The target is histidine triad nucleotide binding protein: MRNTPNPCPFCAKIEDGTAEYVPVYNAVHFVPLNPVTEGHRLFVPDWHARHPNATATSEAMGAAVRWAASHLPDDAEYNLITSNGAAATQTVEHLHVHLVPRRPGDGLLLPWGGPR

The starting antibody Fv, numbered sequentially along each chain: VH: EVQLVESGGGLVQPGGSLRLSCAASGFLFDHNPMNWVRQAPGKGLEWVGEIASEFDSYTTHYAESVKGRFTISRDDSKNSLYLQMNSLKTEDTAVYYCAKGSRKFTGGGVYYTPGNPWGQGTTVTVSS VL: DIVMTQTPLSLSVTPGQPASISCKSSQSLLLSNGDNALNWVLQKPGQSPQRLIYEASTRSSGVPDRFSGSGSGTDFTLKISRVEAEDVGVYYCMQAYSLPTFGQGTKLEIK

Co-folded model of the target and the binder:
Amino acid sequence: MRNTPNPCPFCAKIEDGTAEYVPVYNAVHFVPLNPVTEGHRLFVPDWHARHPNATATSEAMGAAVRWAASHLPDDAEYNLITSNGAAATQTVEHLHVHLVPRRPGDGLLLPWGGPR
Amino acid sequence: EVQLVESGGGLVQPGGSLRLSCAASGFLFDHNPMNWVRQAPGKGLEWVGEIASEFDSYTTHYAESVKGRFTISRDDSKNSLYLQMNSLKTEDTAVYYCAKGSRKFTGGGVYYTPGNPWGQGTTVTVSS
Amino acid sequence: DIVMTQTPLSLSVTPGQPASISCKSSQSLLLSNGDNALNWVLQKPGQSPQRLIYEASTRSSGVPDRFSGSGSGTDFTLKISRVEAEDVGVYYCMQAYSLPTFGQGTKLEIK
Repeated sequence: MRNTPNPCPFCAKIEDGTAEYVPVYNAVHFVPLNPVTEGHRLFVPDWHARHPNATATSEAMGAAVRWAASHLPDDAEYNLITSNGAAATQTVEHLHVHLVPRRPGDGLLLPWGGPR
Repeated sequence: EVQLVESGGGLVQPGGSLRLSCAASGFLFDHNPMNWVRQAPGKGLEWVGEIASEFDSYTTHYAESVKGRFTISRDDSKNSLYLQMNSLKTEDTAVYYCAKGSRKFTGGGVYYTPGNPWGQGTTVTVSS
Repeated sequence: DIVMTQTPLSLSVTPGQPASISCKSSQSLLLSNGDNALNWVLQKPGQSPQRLIYEASTRSSGVPDRFSGSGSGTDFTLKISRVEAEDVGVYYCMQAYSLPTFGQGTKLEIK
């Protein structure tokens, strides 16, 4: 497992220079390939943090909160979601925080809400 | 298509000055650090200096061989990087490349590295 | 300044055979996050340099998987599993732990 690391799409986006930094934080943001609601954004630390830890989560979550405060109305409704591990449906092993804007009737499920 | 194009090279006498430019396209120039690297005729690569983006307050660093004589600047509104070279010496004769860098947080600080792409280079000849 | 020493300085390789280049640094390049601040850069004849490998082992976009990097701390290796004619050029290691410095370069030629 210490051999050549697998390609990481988020690292590649940071390397190619097309991801925008959030002021103050060591994190970038961009629109995911398949957004689930209008305004869905990803916030990721600018290093390959495979697993959540206090530092990586703080940079990514802080960036998401700061970005939301600067770009969304004060009464905006959204979820901030980060998942650790396959059981939590993590598919990319670079830590990321989803900012998912919510609207009535958008049909998105949460773990405690079940289908609606 | 990501591109970097250098210009401004030429022949100059020792003690003279010259200003190189590097035009960028195809990436978020204002969010990425930039580098200058040179190559003397028949020699290897030598890093000249770097400039951070506005995110890190445009901090610059220079190789000791050029410190005090060269100044790196950038104009994000024009997607352009510059190298002002003063008090030129014959050993400054080289092809000068600009290169896009990348930035990463390490937990204890910030790490910069030259990356891709590189420009095609512009030639500076310092000769009497 | 961190001194980067490459061996060999010249290689002549039959197409299809492997090649290996060693790079040693005068100080550890291991960053606090566990990554190594070591790049491999190729300059093909008449062309601009291009970075092949960063963080000791990660290939840059578009670099064939016959190129691989390994090592940690002060000792690093670039391997080409099967050399092709297009691989000719000068290979540099470069540290970015501090102010970047390059090795002397290794010229790869086809026999």

All structures and binding effects described here come from computation, not from measurement.

## Heavy-chain R103K

For heavy-chain R103K, predicted binding deteriorates sharply relative to the baseline, here the starting design. In CDR-H3, the arginine forms a salt bridge with target D46, hydrogen-bonds to target N26 and rests against target Y21, which its backbone also hydrogen-bonds. The lysine variant cannot be placed reliably, suggesting that positive charge alone is insufficient.

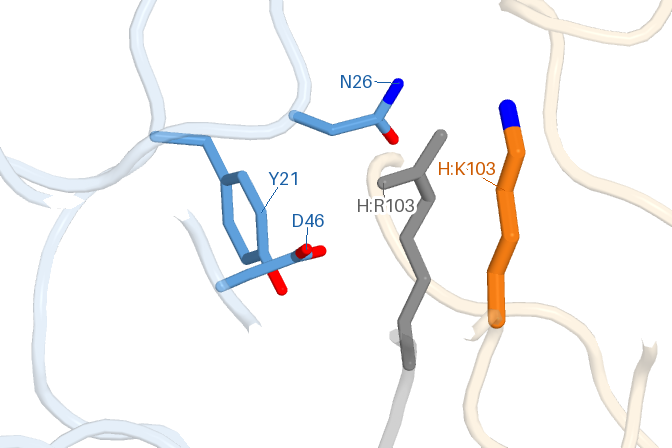
Heavy-chain R103K beside target Y21, N26 and D46, with the old side chain gray, the new one orange and target residues blue. Dashes in these pictures mark polar contacts in a single prediction; a bond that most other predictions lack is treated as absent in the text.

## Heavy-chain R103N

With heavy-chain R103N, predicted binding comes out far weaker than for the baseline. No dependable binding arrangement emerges. Asparagine can hydrogen-bond, but it is neutral and probably too short to reach the arginine's partners.

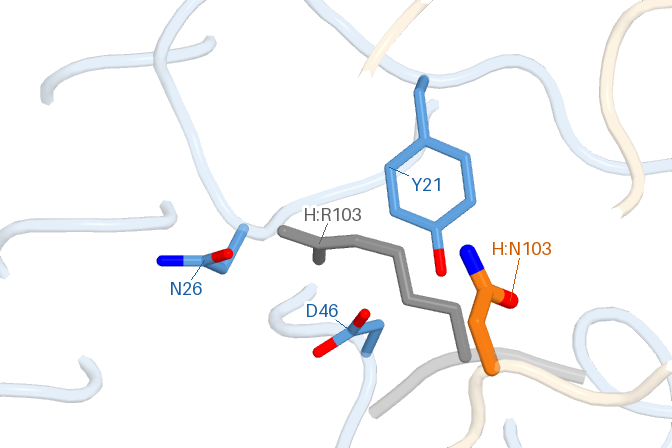
Heavy-chain R103N laid onto the earlier design's pose, near target Y21, N26 and D46.

## Heavy-chain N32H and R103M

Following heavy-chain N32H and R103M, the modelled complex is much less stable, and its geometry is uncertain. N32, in CDR-H1, originally touches target G17 and hydrogen-bonds to its backbone. Methionine at 103 offers length without arginine's polar tip, a plausible liability, but the two effects cannot be separated.

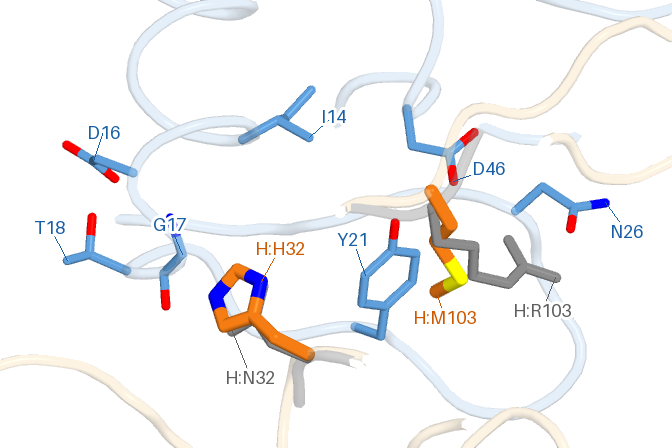
Heavy-chain N32H and R103M laid onto the earlier design's pose, with target residues including G17, Y21, N26 and D46.

## Heavy-chain K100R

Heavy-chain K100R makes predicted binding deteriorate greatly. This CDR-H3 lysine hydrogen-bonds to the backbone of E15, in a target helix. Arginine's broader tip may fit poorly there, though the variant gives no trustworthy structure to check.

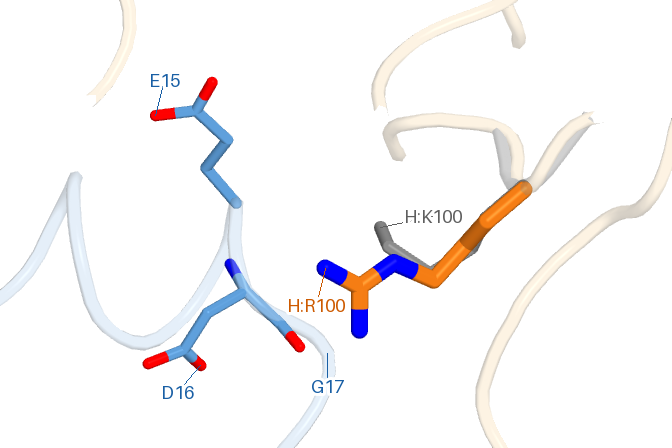
Heavy-chain K100R laid onto the earlier design's pose, near target E15, D16 and G17.

## Heavy-chain F105M

With heavy-chain F105M, computed binding is far weaker than for the baseline. The CDR-H3 phenylalanine lies against target N26 and W47, while its backbone hydrogen-bonds to target D46. Methionine leaves the placement unresolved; a flexible chain probably substitutes poorly for a flat ring.

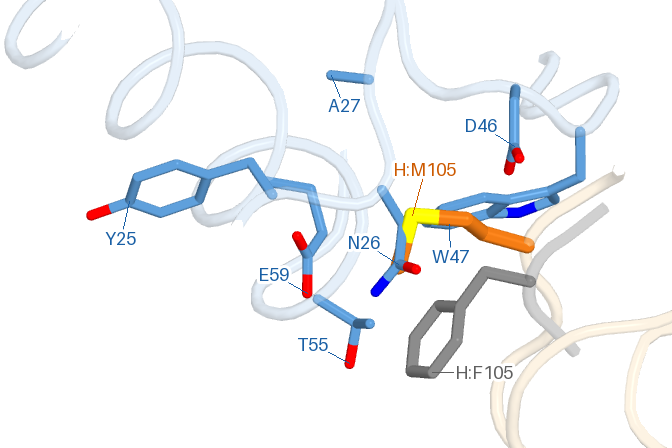
Heavy-chain F105M laid onto the earlier design's pose, with target residues including N26, D46 and W47.

## Light-chain Y54V

Following light-chain Y54V, the complex is predicted to be much less stable. This framework tyrosine leans against target E15. A short, branched valine presumably cannot cover the same surface, although its contacts cannot be assigned with confidence.

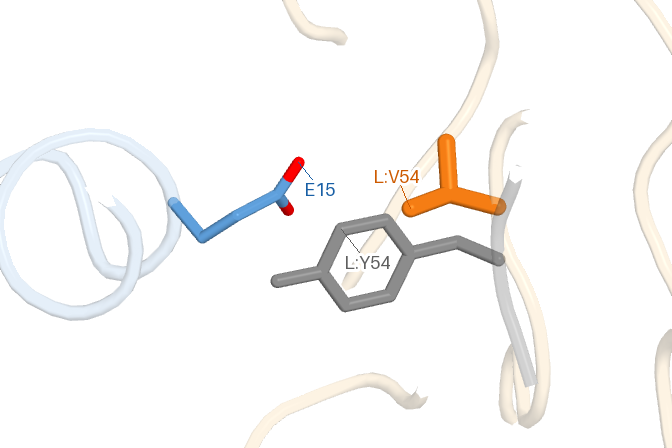
Light-chain Y54V beside target E15.

## Heavy-chain L28S

For heavy-chain L28S, predicted binding falls far below the baseline. This CDR-H1 leucine shares a main-chain hydrogen bond with target G17 and covers T18, A19 and E20 in the same loop. Serine yields no reliable complex, perhaps because it supplies too little nonpolar surface.

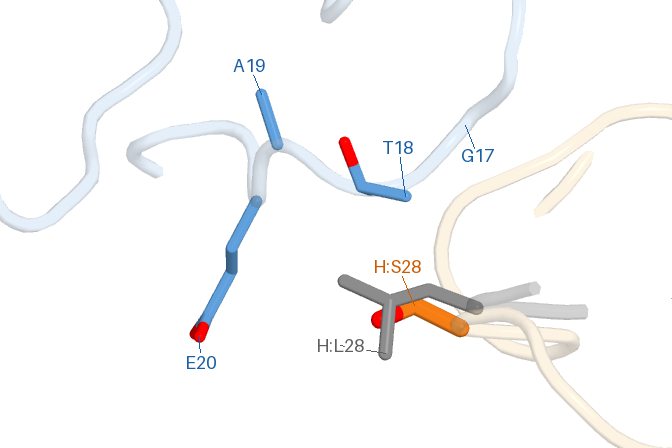
Heavy-chain L28S beside target G17, T18, A19 and E20.

## Heavy-chain F105Y and light-chain S57T

With heavy-chain F105Y and light-chain S57T, predicted binding comes out about equal to the baseline. Tyrosine preserves the packing against target N26 and W47 and the backbone hydrogen bond to D46. In CDR-L2, serine grazes target P5 and threonine grazes N3, so little changes. Neither replacement is kept.

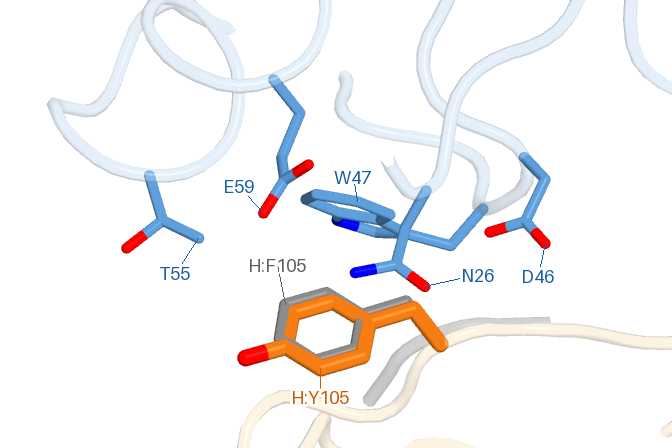
Heavy-chain F105Y among target N26, D46, W47, T55 and E59.

## Light-chain S60T

Following light-chain S60T, the modelled complex is about as stable as the baseline. Neither residue at this CDR-L2 position makes a persistent target contact, so the extra methyl group apparently has little to act on. Serine stays.

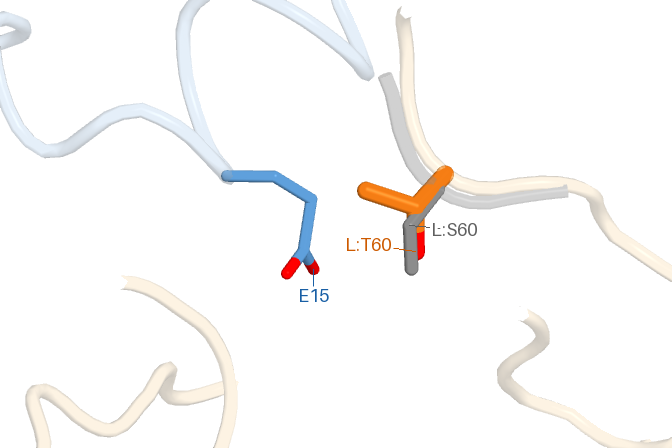
Light-chain S60T shown with target E15.

## Heavy-chain H31T and F105S

Heavy-chain H31T and F105S together make predicted binding deteriorate severely. H31, in CDR-H1, touches target E20 and hydrogen-bonds to the backbone of target Y21. The variant has no well-defined placement. Losing the ring at 105 would fit the methionine result, but threonine may also contribute.

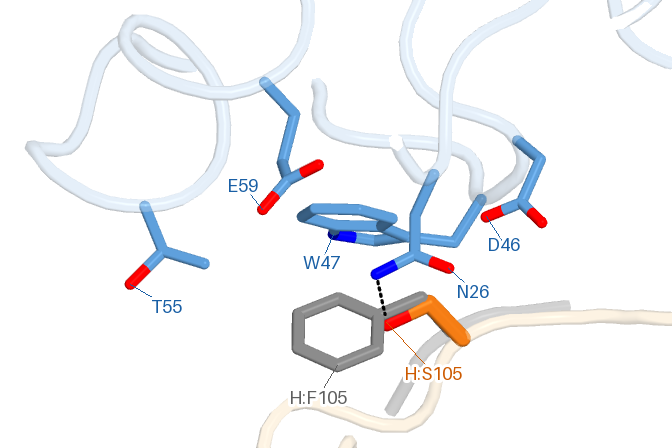
Heavy-chain F105S among target N26, D46, W47, T55 and E59.

## Heavy-chain F105Y

With heavy-chain F105Y alone, computed binding roughly matches the baseline. The contacts with target N26, D46 and W47 persist, and a salt bridge appears between light-chain D35 and target R2 without evident benefit. The ring seems to matter more than the hydroxyl. The starting design remains the baseline.

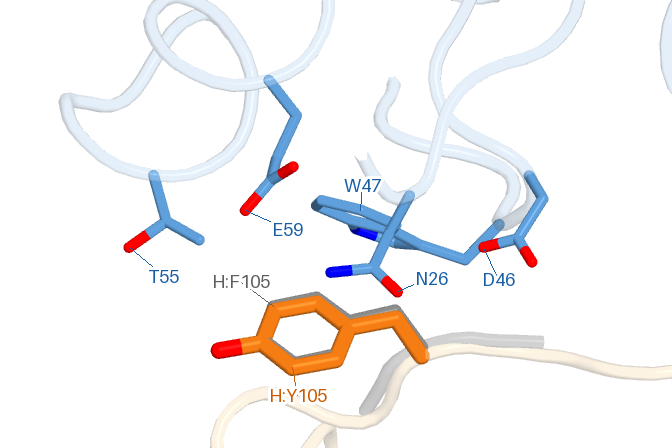
Heavy-chain F105Y beside target N26, D46, W47, T55 and E59.

## Heavy-chain H31Q

Following heavy-chain H31Q, the predicted complex is much more stable, and this design becomes the baseline. Like histidine, glutamine lies against target E20 and hydrogen-bonds to the Y21 backbone. Its flexible amide may make that bond with better geometry, but the unchanged contacts do not explain so large a gain.

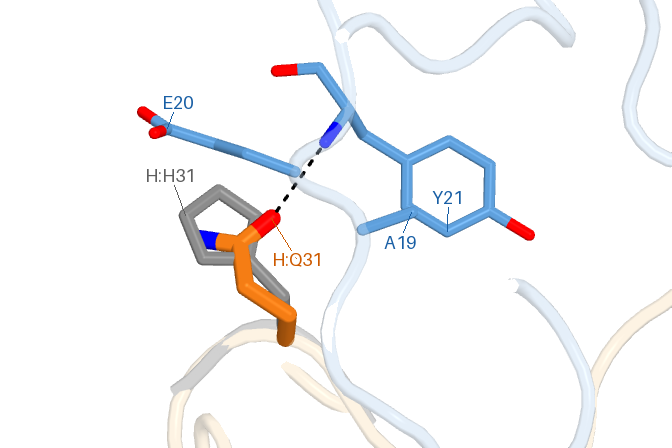
Heavy-chain H31Q beside target A19, E20 and Y21.

## Heavy-chain S102V and light-chain S57R

For heavy-chain S102V with light-chain S57R, predicted binding improves on the baseline, and both are carried forward. In CDR-H3, valine trades serine's hydrogen bond to target E15 for packing against it. Light-chain 57 goes from brushing target T4 to making a backbone hydrogen bond with it.

Heavy-chain K100 also gains contact with target D16, and heavy-chain K104 forms a salt bridge with target E15, though light-chain E55 now brings a like charge near that glutamate. Neither replacement can be credited alone.

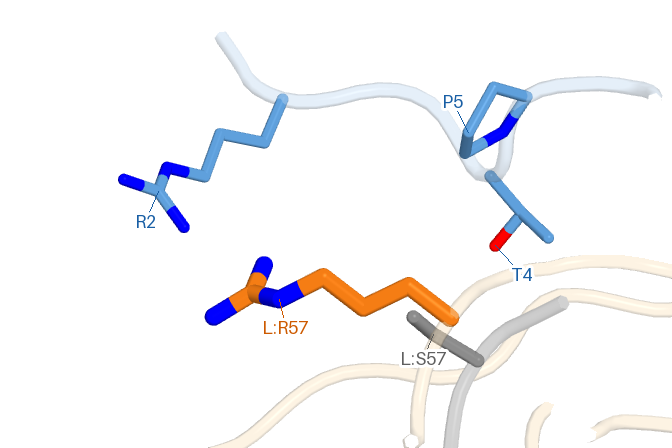
Light-chain S57R beside target R2, T4 and P5.

## Light-chain D35Y

With light-chain D35Y, predicted binding comes out stronger, making this design the baseline. The CDR-L1 aspartate has no steady partner in the preceding design, whereas tyrosine packs against target R2 and H48 and hydrogen-bonds to both backbones. Light-chain T58 also gains contact with target N6. Bridging two target loops plausibly outweighs the contacts that light-chain R59 and G69 lose with target T4.

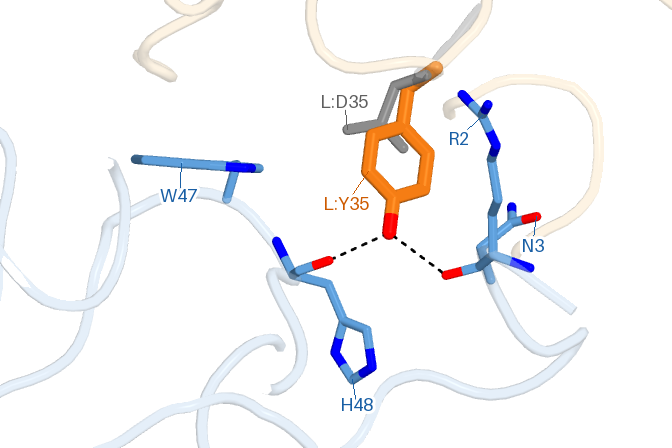
Light-chain D35Y among target R2, N3, W47 and H48.

## Heavy-chain V102R

Following heavy-chain V102R, the modelled complex is less stable, so valine stays. Where valine simply touches target E15, arginine adds a salt bridge to it, packing against I14 and a hydrogen bond to the D46 backbone. Heavy-chain F27 also meets target G17.

However, heavy-chain K104 loses its salt bridge to E15, and both it and light-chain N33 leave target W47. Arginine appears to compete with its neighbour, costing more than it adds.

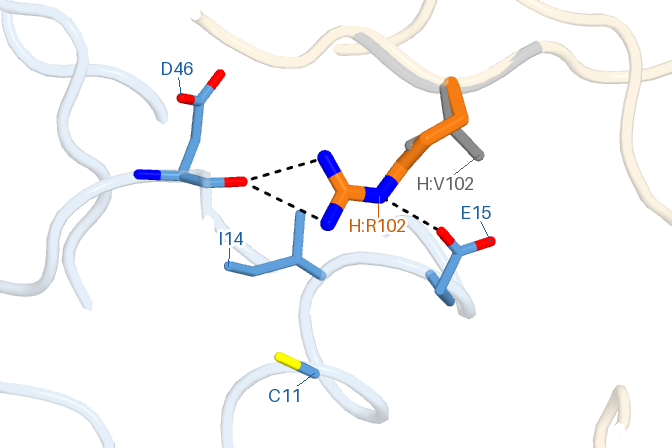
Heavy-chain V102R among target C11, I14, E15 and D46.

## Light-chain R57Q

For light-chain R57Q, predicted binding is essentially unchanged. In the baseline, arginine now rests against target N3; glutamine only skims target M1, R2, T4 and P5. Positive charge therefore seems dispensable here, though arginine is retained.

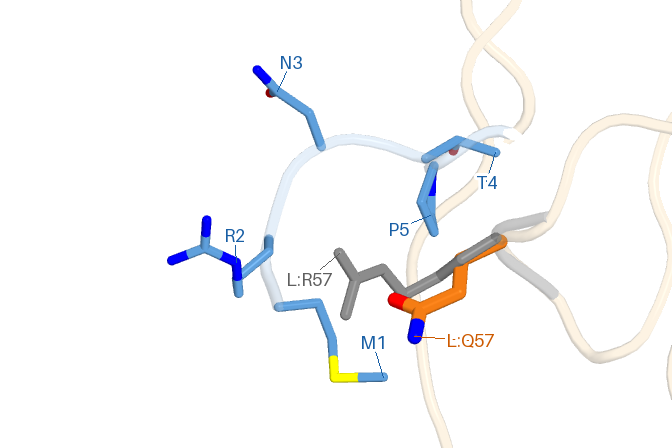
Light-chain R57Q beside target M1, R2, N3, T4 and P5.

## Light-chain Y54A

With light-chain Y54A, computed binding is weaker than for the baseline. Alanine gives up the tyrosine's contact with target E15. Heavy-chain K104 and light-chain N33 also lose their packing against target W47, as does light-chain Y35 against target H48. Together with the valine result, this suggests that a small side chain cannot replace the ring.

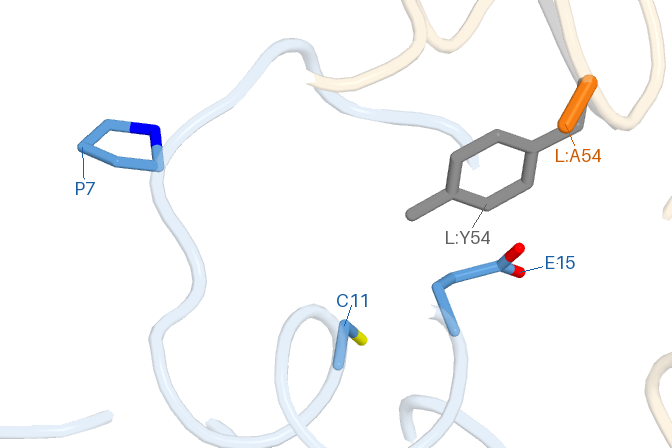
Light-chain Y54A near target P7, C11 and E15.

## What the target wants

The best design carries heavy-chain H31Q and S102V with light-chain D35Y and S57R. It has a confidently modelled interface and is predicted to bind far better than the start.

Its sequence: VH: EVQLVESGGGLVQPGGSLRLSCAASGFLFDQNPMNWVRQAPGKGLEWVGEIASEFDSYTTHYAESVKGRFTISRDDSKNSLYLQMNSLKTEDTAVYYCAKGVRKFTGGGVYYTPGNPWGQGTTVTVSS VL: DIVMTQTPLSLSVTPGQPASISCKSSQSLLLSNGYNALNWVLQKPGQSPQRLIYEARTRSSGVPDRFSGSGSGTDFTLKISRVEAEDVGVYYCMQAYSLPTFGQGTKLEIK

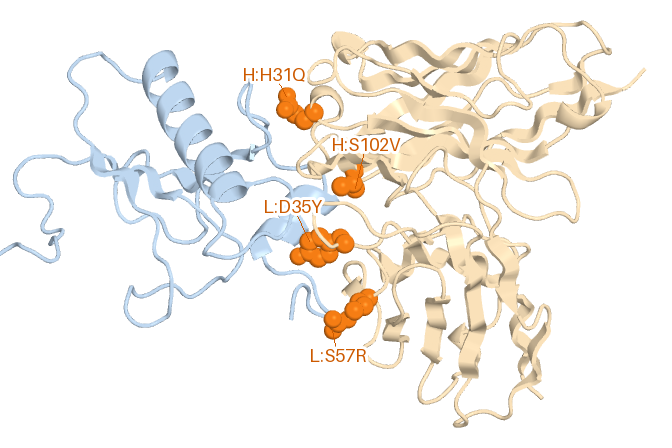
The whole final complex, with the target pale blue, the binder pale orange and side chains that differ from the start as orange spheres.

Along the target loop from G17 to Y21, the predictions favor packing combined with hydrogen bonds to the target backbone. That means leucine at heavy-chain 28 and glutamine at 31, accompanied by heavy-chain N32 and F55, neither tested alone. Around target N26, D46 and W47, they favor arginine at heavy-chain 103 and an aromatic ring, phenylalanine or tyrosine, at 105. Tyrosine at light-chain 35 extends the interface to target R2 and H48.

Target E15 is best surrounded by a mix of charge and packing: lysines at heavy-chain 100 and 104, arginine at light-chain 51 and tyrosine at light-chain 54, with valine preferred over arginine at heavy-chain 102. Light-chain 57 and 60 tolerate the polar replacements tried.

The predictions argue against shrinking the main packing residues, treating lysine and arginine as interchangeable, or adding a charged side chain whose new contacts displace those of its neighbours.